Scientist: The target is profilin: MSWDSYISSLTQSEWVDDAVILGATPGQESIWASAPGGWLSGVTAAEVKAILNTDRGKLFCNGVTLAGKRCTVVRDALFVDGQFTMDVKMKTSEKEPDPFSLTIGKSISALIIAKGVKDAHGGKVNPPVFDMALYLRKMNM

The starting nanobody, numbered sequentially along its chain, is: QVQLVESGGGLVQAGGSLRLSCAASGFTLSGAFAAWYRQAPGKEREWVAAILGPGSATKYADSVKGRFTISRDNAKNTVYLQMNSLKPEDTAVYYCYVVKGREYWGQGTQVTVSA

Folding the sequences together gives this model.
Amino acid sequence: MSWDSYISSLTQSEWVDDAVILGATPGQESIWASAPGGWLSGVTAAEVKAILNTDRGKLFCNGVTLAGKRCTVVRDALFVDGQFTMDVKMKTSEKEPDPFSLTIGKSISALIIAKGVKDAHGGKVNPPVFDMALYLRKMNM
Amino acid sequence: QVQLVESGGGLVQAGGSLRLSCAASGFTLSGAFAAWYRQAPGKEREWVAAILGPGSATKYADSVKGRFTISRDNAKNTVYLQMNSLKPEDTAVYYCYVVKGREYWGQGTQVTVSA
């Protein structure tokens, strides 16, 4: 199965300029595909393990990190039936002043992460990720 | 109101062709994941073919590769399944399946392939 096609389906949205798909199975948190020229290809296994932690309250307190970039959790339904998505916003800093919106989706085997373009509302970034996670779950993936 | 309506099924001899249509109303198919499933009597529903989101990327089950072609016409808001070189094993009810914000299923169209 070509995972590059799934990346292309995400980045064809006018609101999404970066994406990554990676394994969600413990010990197999490797990147399956990523968008050319983006930075989500830098997401680490440690970051994936933290995102999949069962203690969801700690994520709201501590935030999450994606490729070394700190994010606040806006909404967490990553383990909620019929949703399986989590919305985060990148924290601003002197080095990175833009608070990009990102959505993380979970299928049975994968995490799907998409990054919004500058000024994209999270409500624009979430739908393509939500649809892909739902589709992949229907495929038993 | 949202609706998926399949058409184009029927009885055909082995080696023949049919084109199935799935017309959507109440939402646009552009940007959606669309697929065809089929269910033979006494068997579980199985995946046949898919179009992945807004692009033209397609995937096929091994049993239909080279014989079936899925396509989408966004202007007509319709997904098609061109079925060539039909075999008796292709006999089934064919269902259109779409994901855009939620799952949508059509009612199905019967395809019967006689020897």
């Amino acid at each position: 199965m070509s995972w590059d096609s799934y990346i292309s389906s995400l980045t064809q949205s006018e609101w999404v300029d970066d994406a990554v798909i990676l394994g969600a199975t413990p010990g197999q948190e490797s990147i399956w595909a990523s968008a050319p020229g983006g930075w989500l290809s830098g997401v680490t296994a440690a970051e994936v393990k933290a995102i999949l932690n069962t203690d969801r309250g700690k994520l709201f307190c501590n935030g999450v990190t994606l490729a070394g970039k700190r994010c606040t959790v806006v909404r967490d339904a990553l383990f909620v039936d019929g949703q399986f998505t989590m919305d985060v916003k990148m924290k601003t800093s002197e080095k990175e002043p833009d608070p990009f919106s990102l959505t993380i989706g979970k299928s049975i085997s994968a995490l799907i992460i998409a990054k919004g373009v500058k000024d994209a509302h999270g409500g624009k970034v979430n739908p393509p990720v939500f649809d892909m996670a739902l589709y992949l779950r229907k495929m038993n993936m | 109101q949202v609706q998926l309506v399949e058409s184009g099924g029927g009885l055909v001899q082995a080696g023949g062709s049919l084109r199935l249509s799935c017309a959507a109303s109440g939402f646009t198919l552009s940007g959606a994941f669309a697929a065809w499933y089929r269910q033979a009597p006494g068997k579980e529903r199985e995946w046949v073919a898919a179009i992945l989101g807004p692009g033209s990327a397609t995937k096929y089950a091994d049993s239909v590769k080279g014989r079936f072609t899925i396509s989408r016409d966004n202007a007509k808001n319709t997904v098609y399944l061109q079925m060539n070189s039909l075999k008796p094993e292709d006999t089934a009810v064919y269902y259109c399946y779409v994901v855009k914000g939620r799952e949508y299923w059509g009612q199905g169209t019967q395809v019967t392939v006689s020897a």

Colleague: All structures and binding changes here are computed, reflecting how a structure prediction model rates each variant's interface.

Scientist: The first step is Val99Tyr+Gly101Lys+Glu103Trp in the binder's CDR3. Val99 rests on profilin's Asp131, Leu134 and Tyr135, the Gly101 backbone hydrogen-bonds to that aspartate, and Glu103 forms a salt bridge with profilin's Lys138. What happens?

Colleague: There is a predicted loss, so the starting design remains the parent on which mutations are made. The variant has no reliable pose. Crowding and the missing salt bridge are plausible causes, but the mutations' effects cannot be separated.

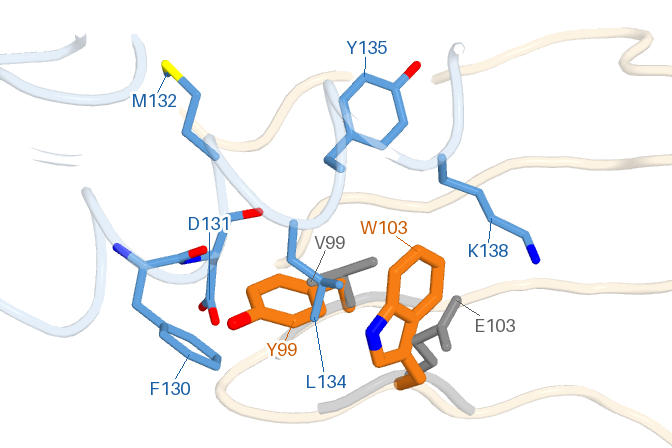
Val99Tyr and Glu103Trp overlaid on the parent's pose near profilin's Asp131, Leu134, Tyr135 and Lys138, with old side chains gray, new ones orange and target residues blue. These views use one predicted model apiece and draw its polar contacts as dashes; the description keeps to bonds found in a majority of the models.

Scientist: Tyr97, also in CDR3, lies against the target's Lys138. What about Tyr97Gln?

Colleague: The predicted effect is negative, and the binder's placement becomes uncertain. The ring probably gives the lysine's hydrocarbon stem a broad surface that glutamine cannot supply.

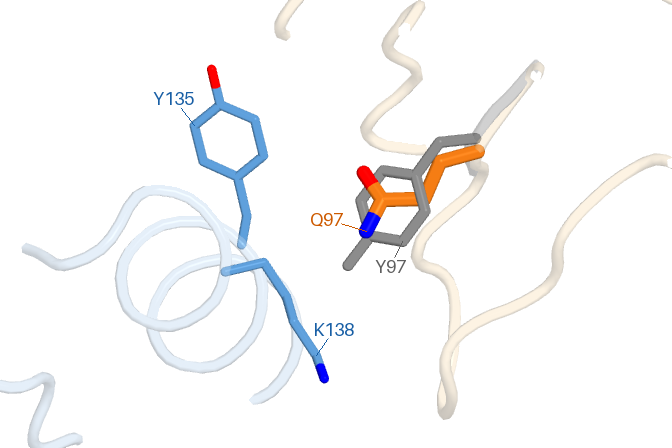
Tyr97Gln beside profilin's Tyr135 and Lys138.

Scientist: In CDR2, Ala57 only grazes profilin's Ser5. What does Ala57Phe do?

Colleague: Predicted binding is essentially unchanged, so the parent stays. The ring reaches the target's Ser5 and Ser8, but these small polar residues may offer little reward for a large hydrophobic group.

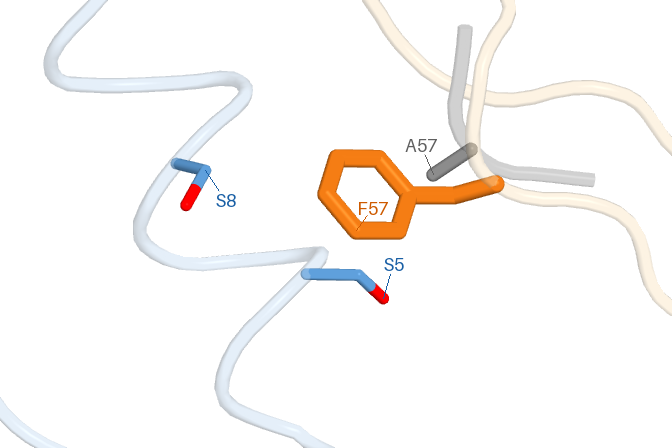
Ala57Phe with profilin's Ser5 and Ser8.

Scientist: And Arg102Trp? That CDR3 arginine just brushes the target's Phe130 and Leu134.

Colleague: It brings a predicted loss, with no dependable pose. The arginine's faint contacts don't explain why.

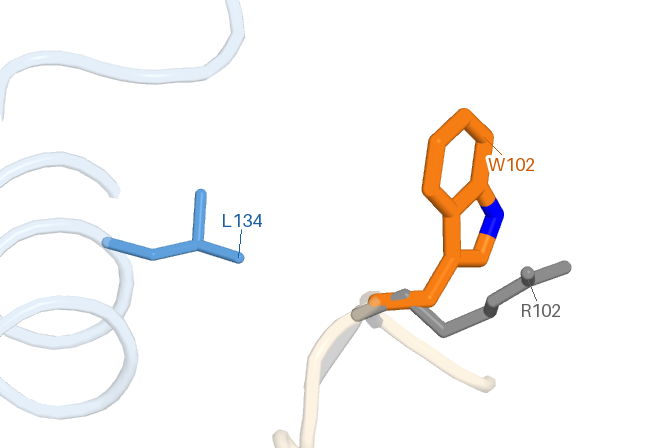
Arg102Trp near profilin's Leu134.

Scientist: Gly55 in CDR2 hydrogen-bonds through its backbone to profilin's Gln12. How does Gly55Asn fare?

Colleague: A predicted gain makes this the new parent. Asn55 hydrogen-bonds to the backbone of the target's Ser5 and lies against Ser8 and Ser9, while the binder's Lys59 picks up profilin's Tyr6. A small amide seems well suited to this serine-rich helix.

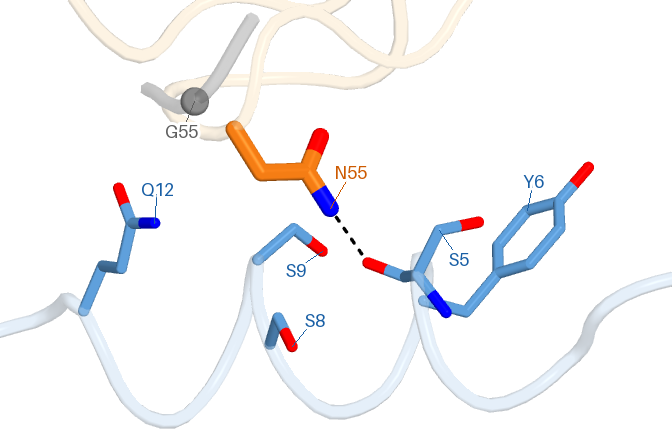
Gly55Asn among profilin's Ser5, Ser8, Ser9 and Gln12.

Scientist: Phe33 in CDR1 now sits on the target's Met132 and Tyr135. What comes of Phe33Leu?

Colleague: The predicted effect is neutral, and phenylalanine stays. Leucine keeps both partners and adds profilin's Asp131, and the binder's Ala34 backbone hydrogen-bonds to the target's Tyr135. However, Asn55 loses its bond to profilin's Ser5 and its contact with Ser9, so the changes may cancel.

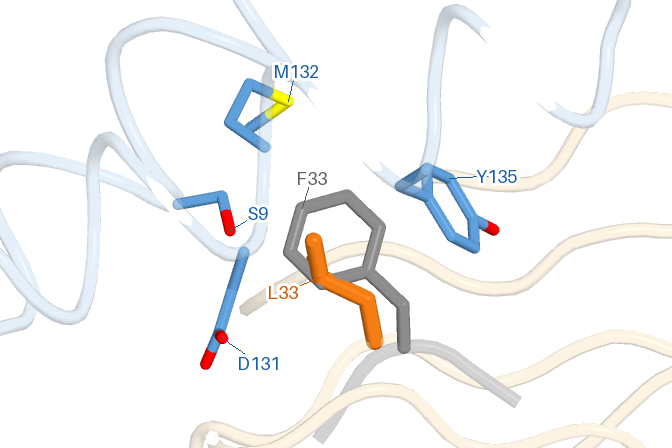
Phe33Leu with profilin's Asp131, Met132 and Tyr135.

Scientist: What about Phe33Trp, at that same methionine and tyrosine patch?

Colleague: Here the predicted effect is positive, and the mutation is carried forward. Trp33 keeps the target's Met132 and Tyr135 and also reaches Tyr6 and Ser9. The larger indole appears to span the two profilin helices that form this site.

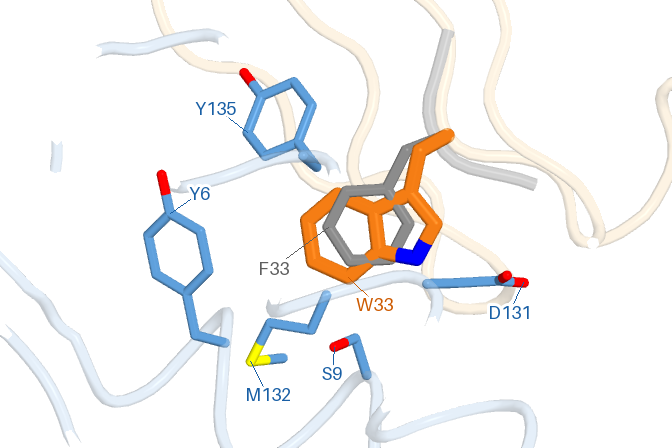
Phe33Trp with profilin's Tyr6, Ser9, Met132 and Tyr135.

Scientist: Leu52 in CDR2 contacts profilin's Ser5, Tyr6 and Tyr135. How does Leu52Val compare?

Colleague: It gives a large predicted loss, and no trustworthy pose emerges. Valine is shorter and branches closer to the backbone, so it probably cannot fill the space beside the tyrosines.

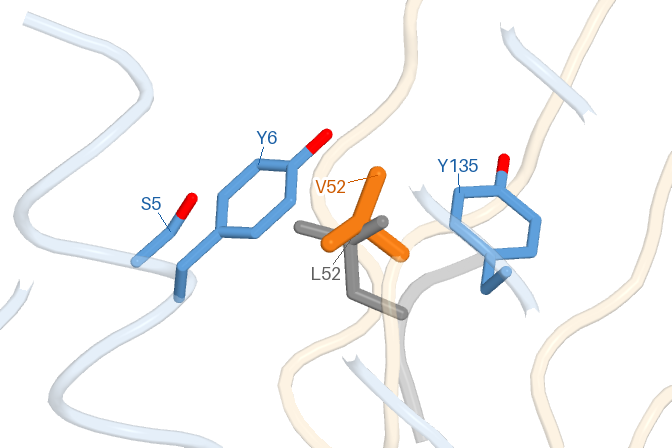
Leu52Val near profilin's Ser5, Tyr6 and Tyr135.

Scientist: In the same loop, Pro54 leans on the target's Ser9 and Gln12. What does Pro54Gly give?

Colleague: A predicted gain, and it joins the parent. Gly54 hardly reaches those residues, but Asn55 gains a hydrogen bond to profilin's Ser8. Trp33 trades the target's Ser9 for Asp131, and Leu52 leaves the target's Tyr135. Removing proline's constraint may let the loop settle more favorably.

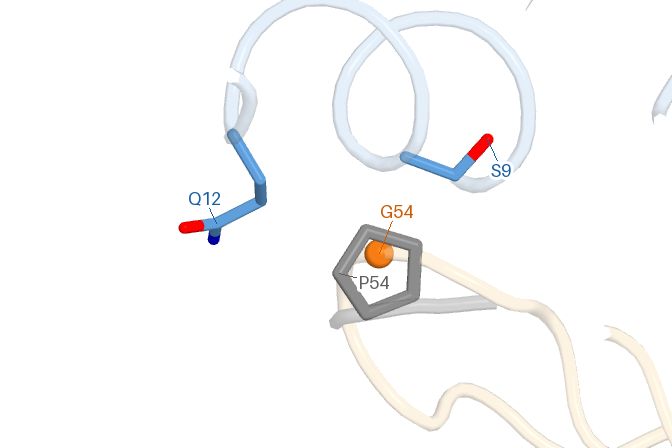
Pro54Gly beside profilin's Ser9 and Gln12.

Scientist: Back in CDR3, Glu103 pairs with profilin's Lys138. What happens with Glu103Phe?

Colleague: The predicted effect is strongly negative, leaving the binding mode unresolved. Phenylalanine cannot form a salt bridge, so the charge pairing likely matters. That also fits the earlier combination containing Glu103Trp.

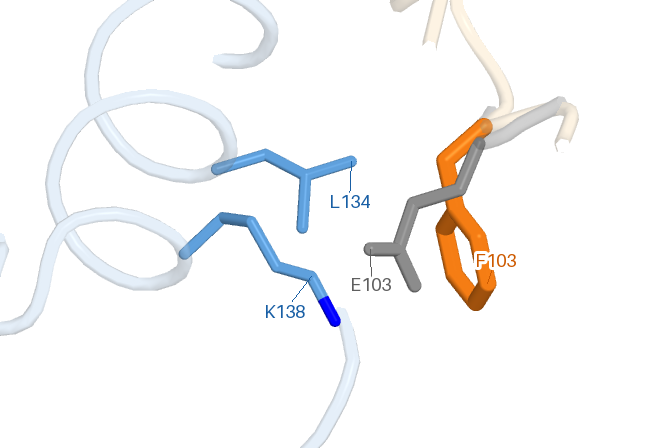
Glu103Phe overlaid on the parent's pose, with profilin's Leu134 and Lys138.

Scientist: Leu52 currently touches the target's Ser5 and Tyr6. And if the step is Leu52Lys?

Colleague: The predicted loss is large, with no convincing placement. Lysine has the length but may bury an unpaired charge. Together with valine, it suggests this spot needs both reach and hydrophobicity.

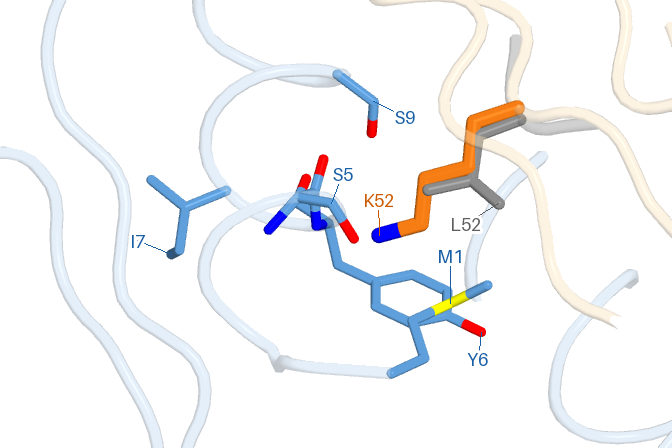
Leu52Lys overlaid on the parent's pose, near profilin's Ser5, Tyr6 and Ser9.

Scientist: Next is Ala57Val+Lys59Arg+Val99Ile. In CDR2, Ala57 skims profilin's Ser5, and Lys59 skims its Met1 and Tyr6. In CDR3, Val99 sits on the target's Asp131 and Leu134. What is the result?

Colleague: Together they yield a predicted gain, and all three are kept. Val57 settles on profilin's Ser5, Arg59 lies along its Met1 and hydrogen-bonds to its Tyr135, and Ile99 adds that tyrosine to valine's partners. The binder's Gly53 backbone also bonds to the target's Ser9, while Asn55 loses its packing against Ser8 of profilin. Slightly larger side chains may fill gaps, though no single mutation can take the credit.

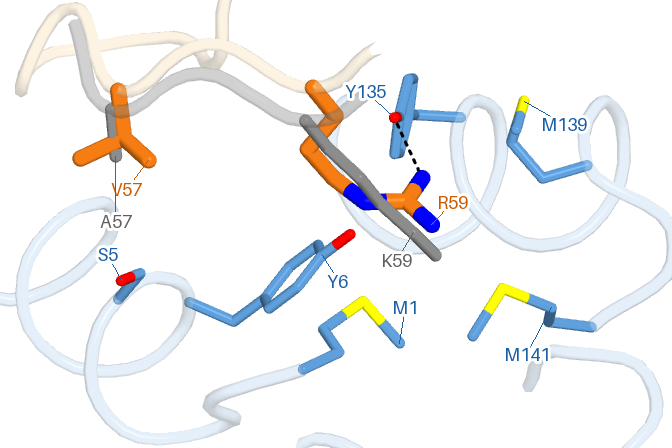
Lys59Arg and Ala57Val with profilin's Met1, Ser5, Tyr6 and Tyr135.

Scientist: Trp33 now touches the target's Tyr6, Asp131, Met132 and Tyr135. How does Trp33Val do?

Colleague: A large predicted loss follows, and the pose is uncertain. Valine is presumably too small to connect the two helices.

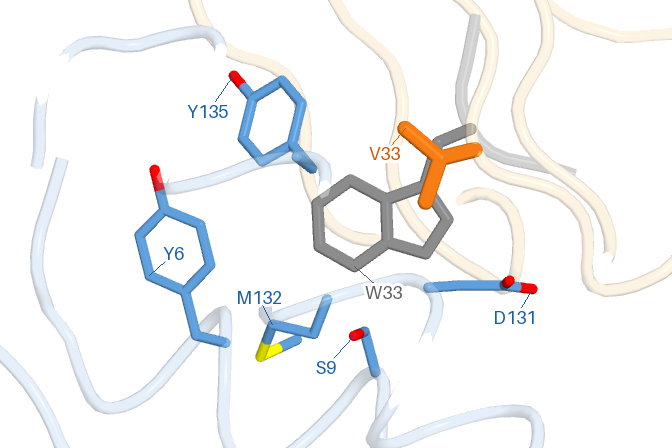
Trp33Val amid profilin's Tyr6, Asp131, Met132 and Tyr135.

Scientist: And Trp33Tyr, starting from those same contacts?

Colleague: Its predicted effect is also strongly negative. Tyr33 hydrogen-bonds to profilin's Ser9 and keeps Asp131, Met132 and Tyr135, but misses Tyr6. Leu52 shifts from the target's Ser5 to Tyr135, and Arg59 loses its bond to that tyrosine. The indole's particular shape may support neighboring contacts in a way a phenol cannot.

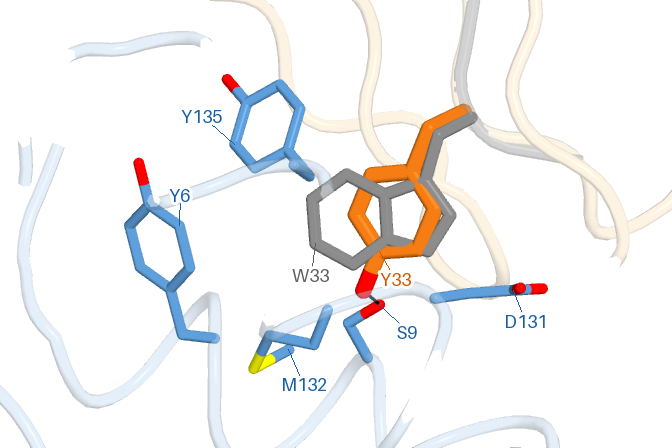
Trp33Tyr amid profilin's Tyr6, Ser9, Asp131, Met132 and Tyr135.

Scientist: Gly53 in CDR2 has that backbone hydrogen bond to profilin's Ser9. What about Gly53Leu?

Colleague: That step produces a large predicted loss, without a reliable pose. The loop probably runs too close to the helix to fit leucine, or needs a bend that glycine allows.

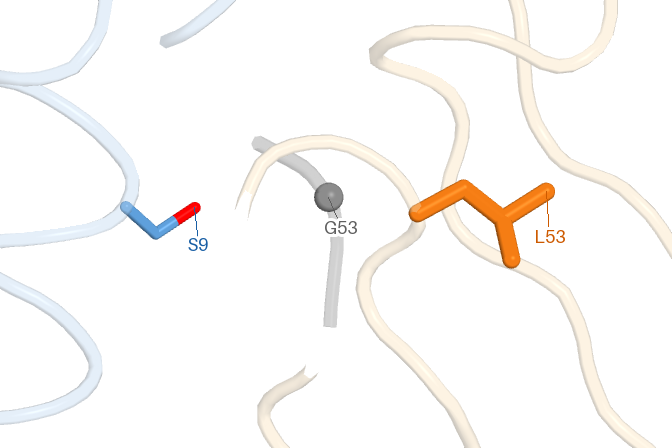
Gly53Leu overlaid on the parent's pose, beside profilin's Ser9.

Scientist: Asn55 hydrogen-bonds to the target's Ser8 and Ser5 backbone, and touches Ser9 and Gln12. What does the reversion Asn55Gly do?

Colleague: The predicted effect is sharply negative, and the binder cannot be placed with confidence. Glycine gives up the amide's hydrogen bonds, and with glycines now at 53 and 54, it may also leave the loop too flexible.

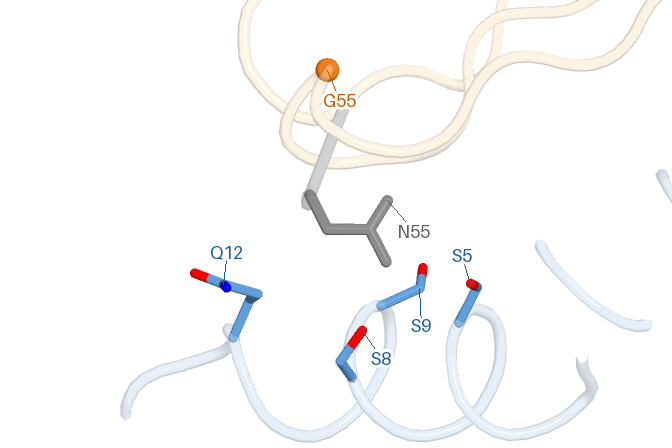
Asn55Gly overlaid on the parent's pose, with profilin's Ser5, Ser8, Ser9 and Gln12.

Scientist: Which design comes out best overall?

Colleague: The one carrying Phe33Trp+Pro54Gly+Gly55Asn+Ala57Val+Lys59Arg+Val99Ile, with a confidently modelled interface and a large predicted gain over the start: QVQLVESGGGLVQAGGSLRLSCAASGFTLSGAWAAWYRQAPGKEREWVAAILGGNSVTRYADSVKGRFTISRDNAKNTVYLQMNSLKPEDTAVYYCYVIKGREYWGQGTQVTVSA

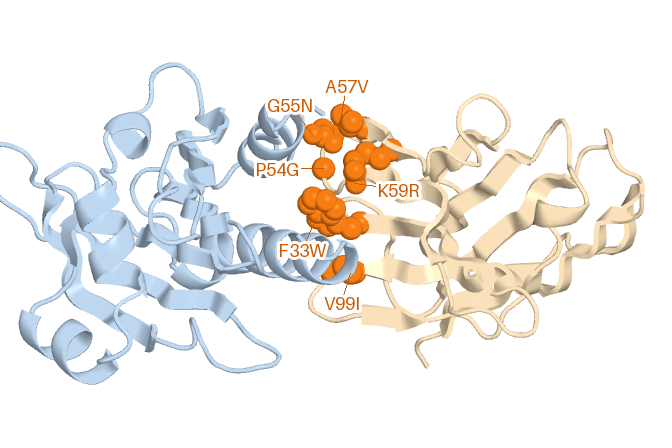
The whole final complex, with profilin pale blue, the binder pale orange and side chains that differ from the start as orange spheres.

Scientist: So what does profilin want from a binder?

Colleague: The predictions favor a hydrophobic center, with the binder's Trp33 spanning both helices and Leu52 against profilin's Tyr6. Along the serine-rich helix, they favor glycines at binder positions 53 and 54 and a hydrogen-bonding asparagine at 55. Val57, Arg59 and Ile99 are supported as a group. Around the target's Lys138, the preference is for an aromatic ring at binder position 97 and a negative charge at 103.

They argue against shrinking Trp33, shortening or charging Leu52, adding bulk at 53, removing the amide at 55, or placing large aromatics at 102 or 103.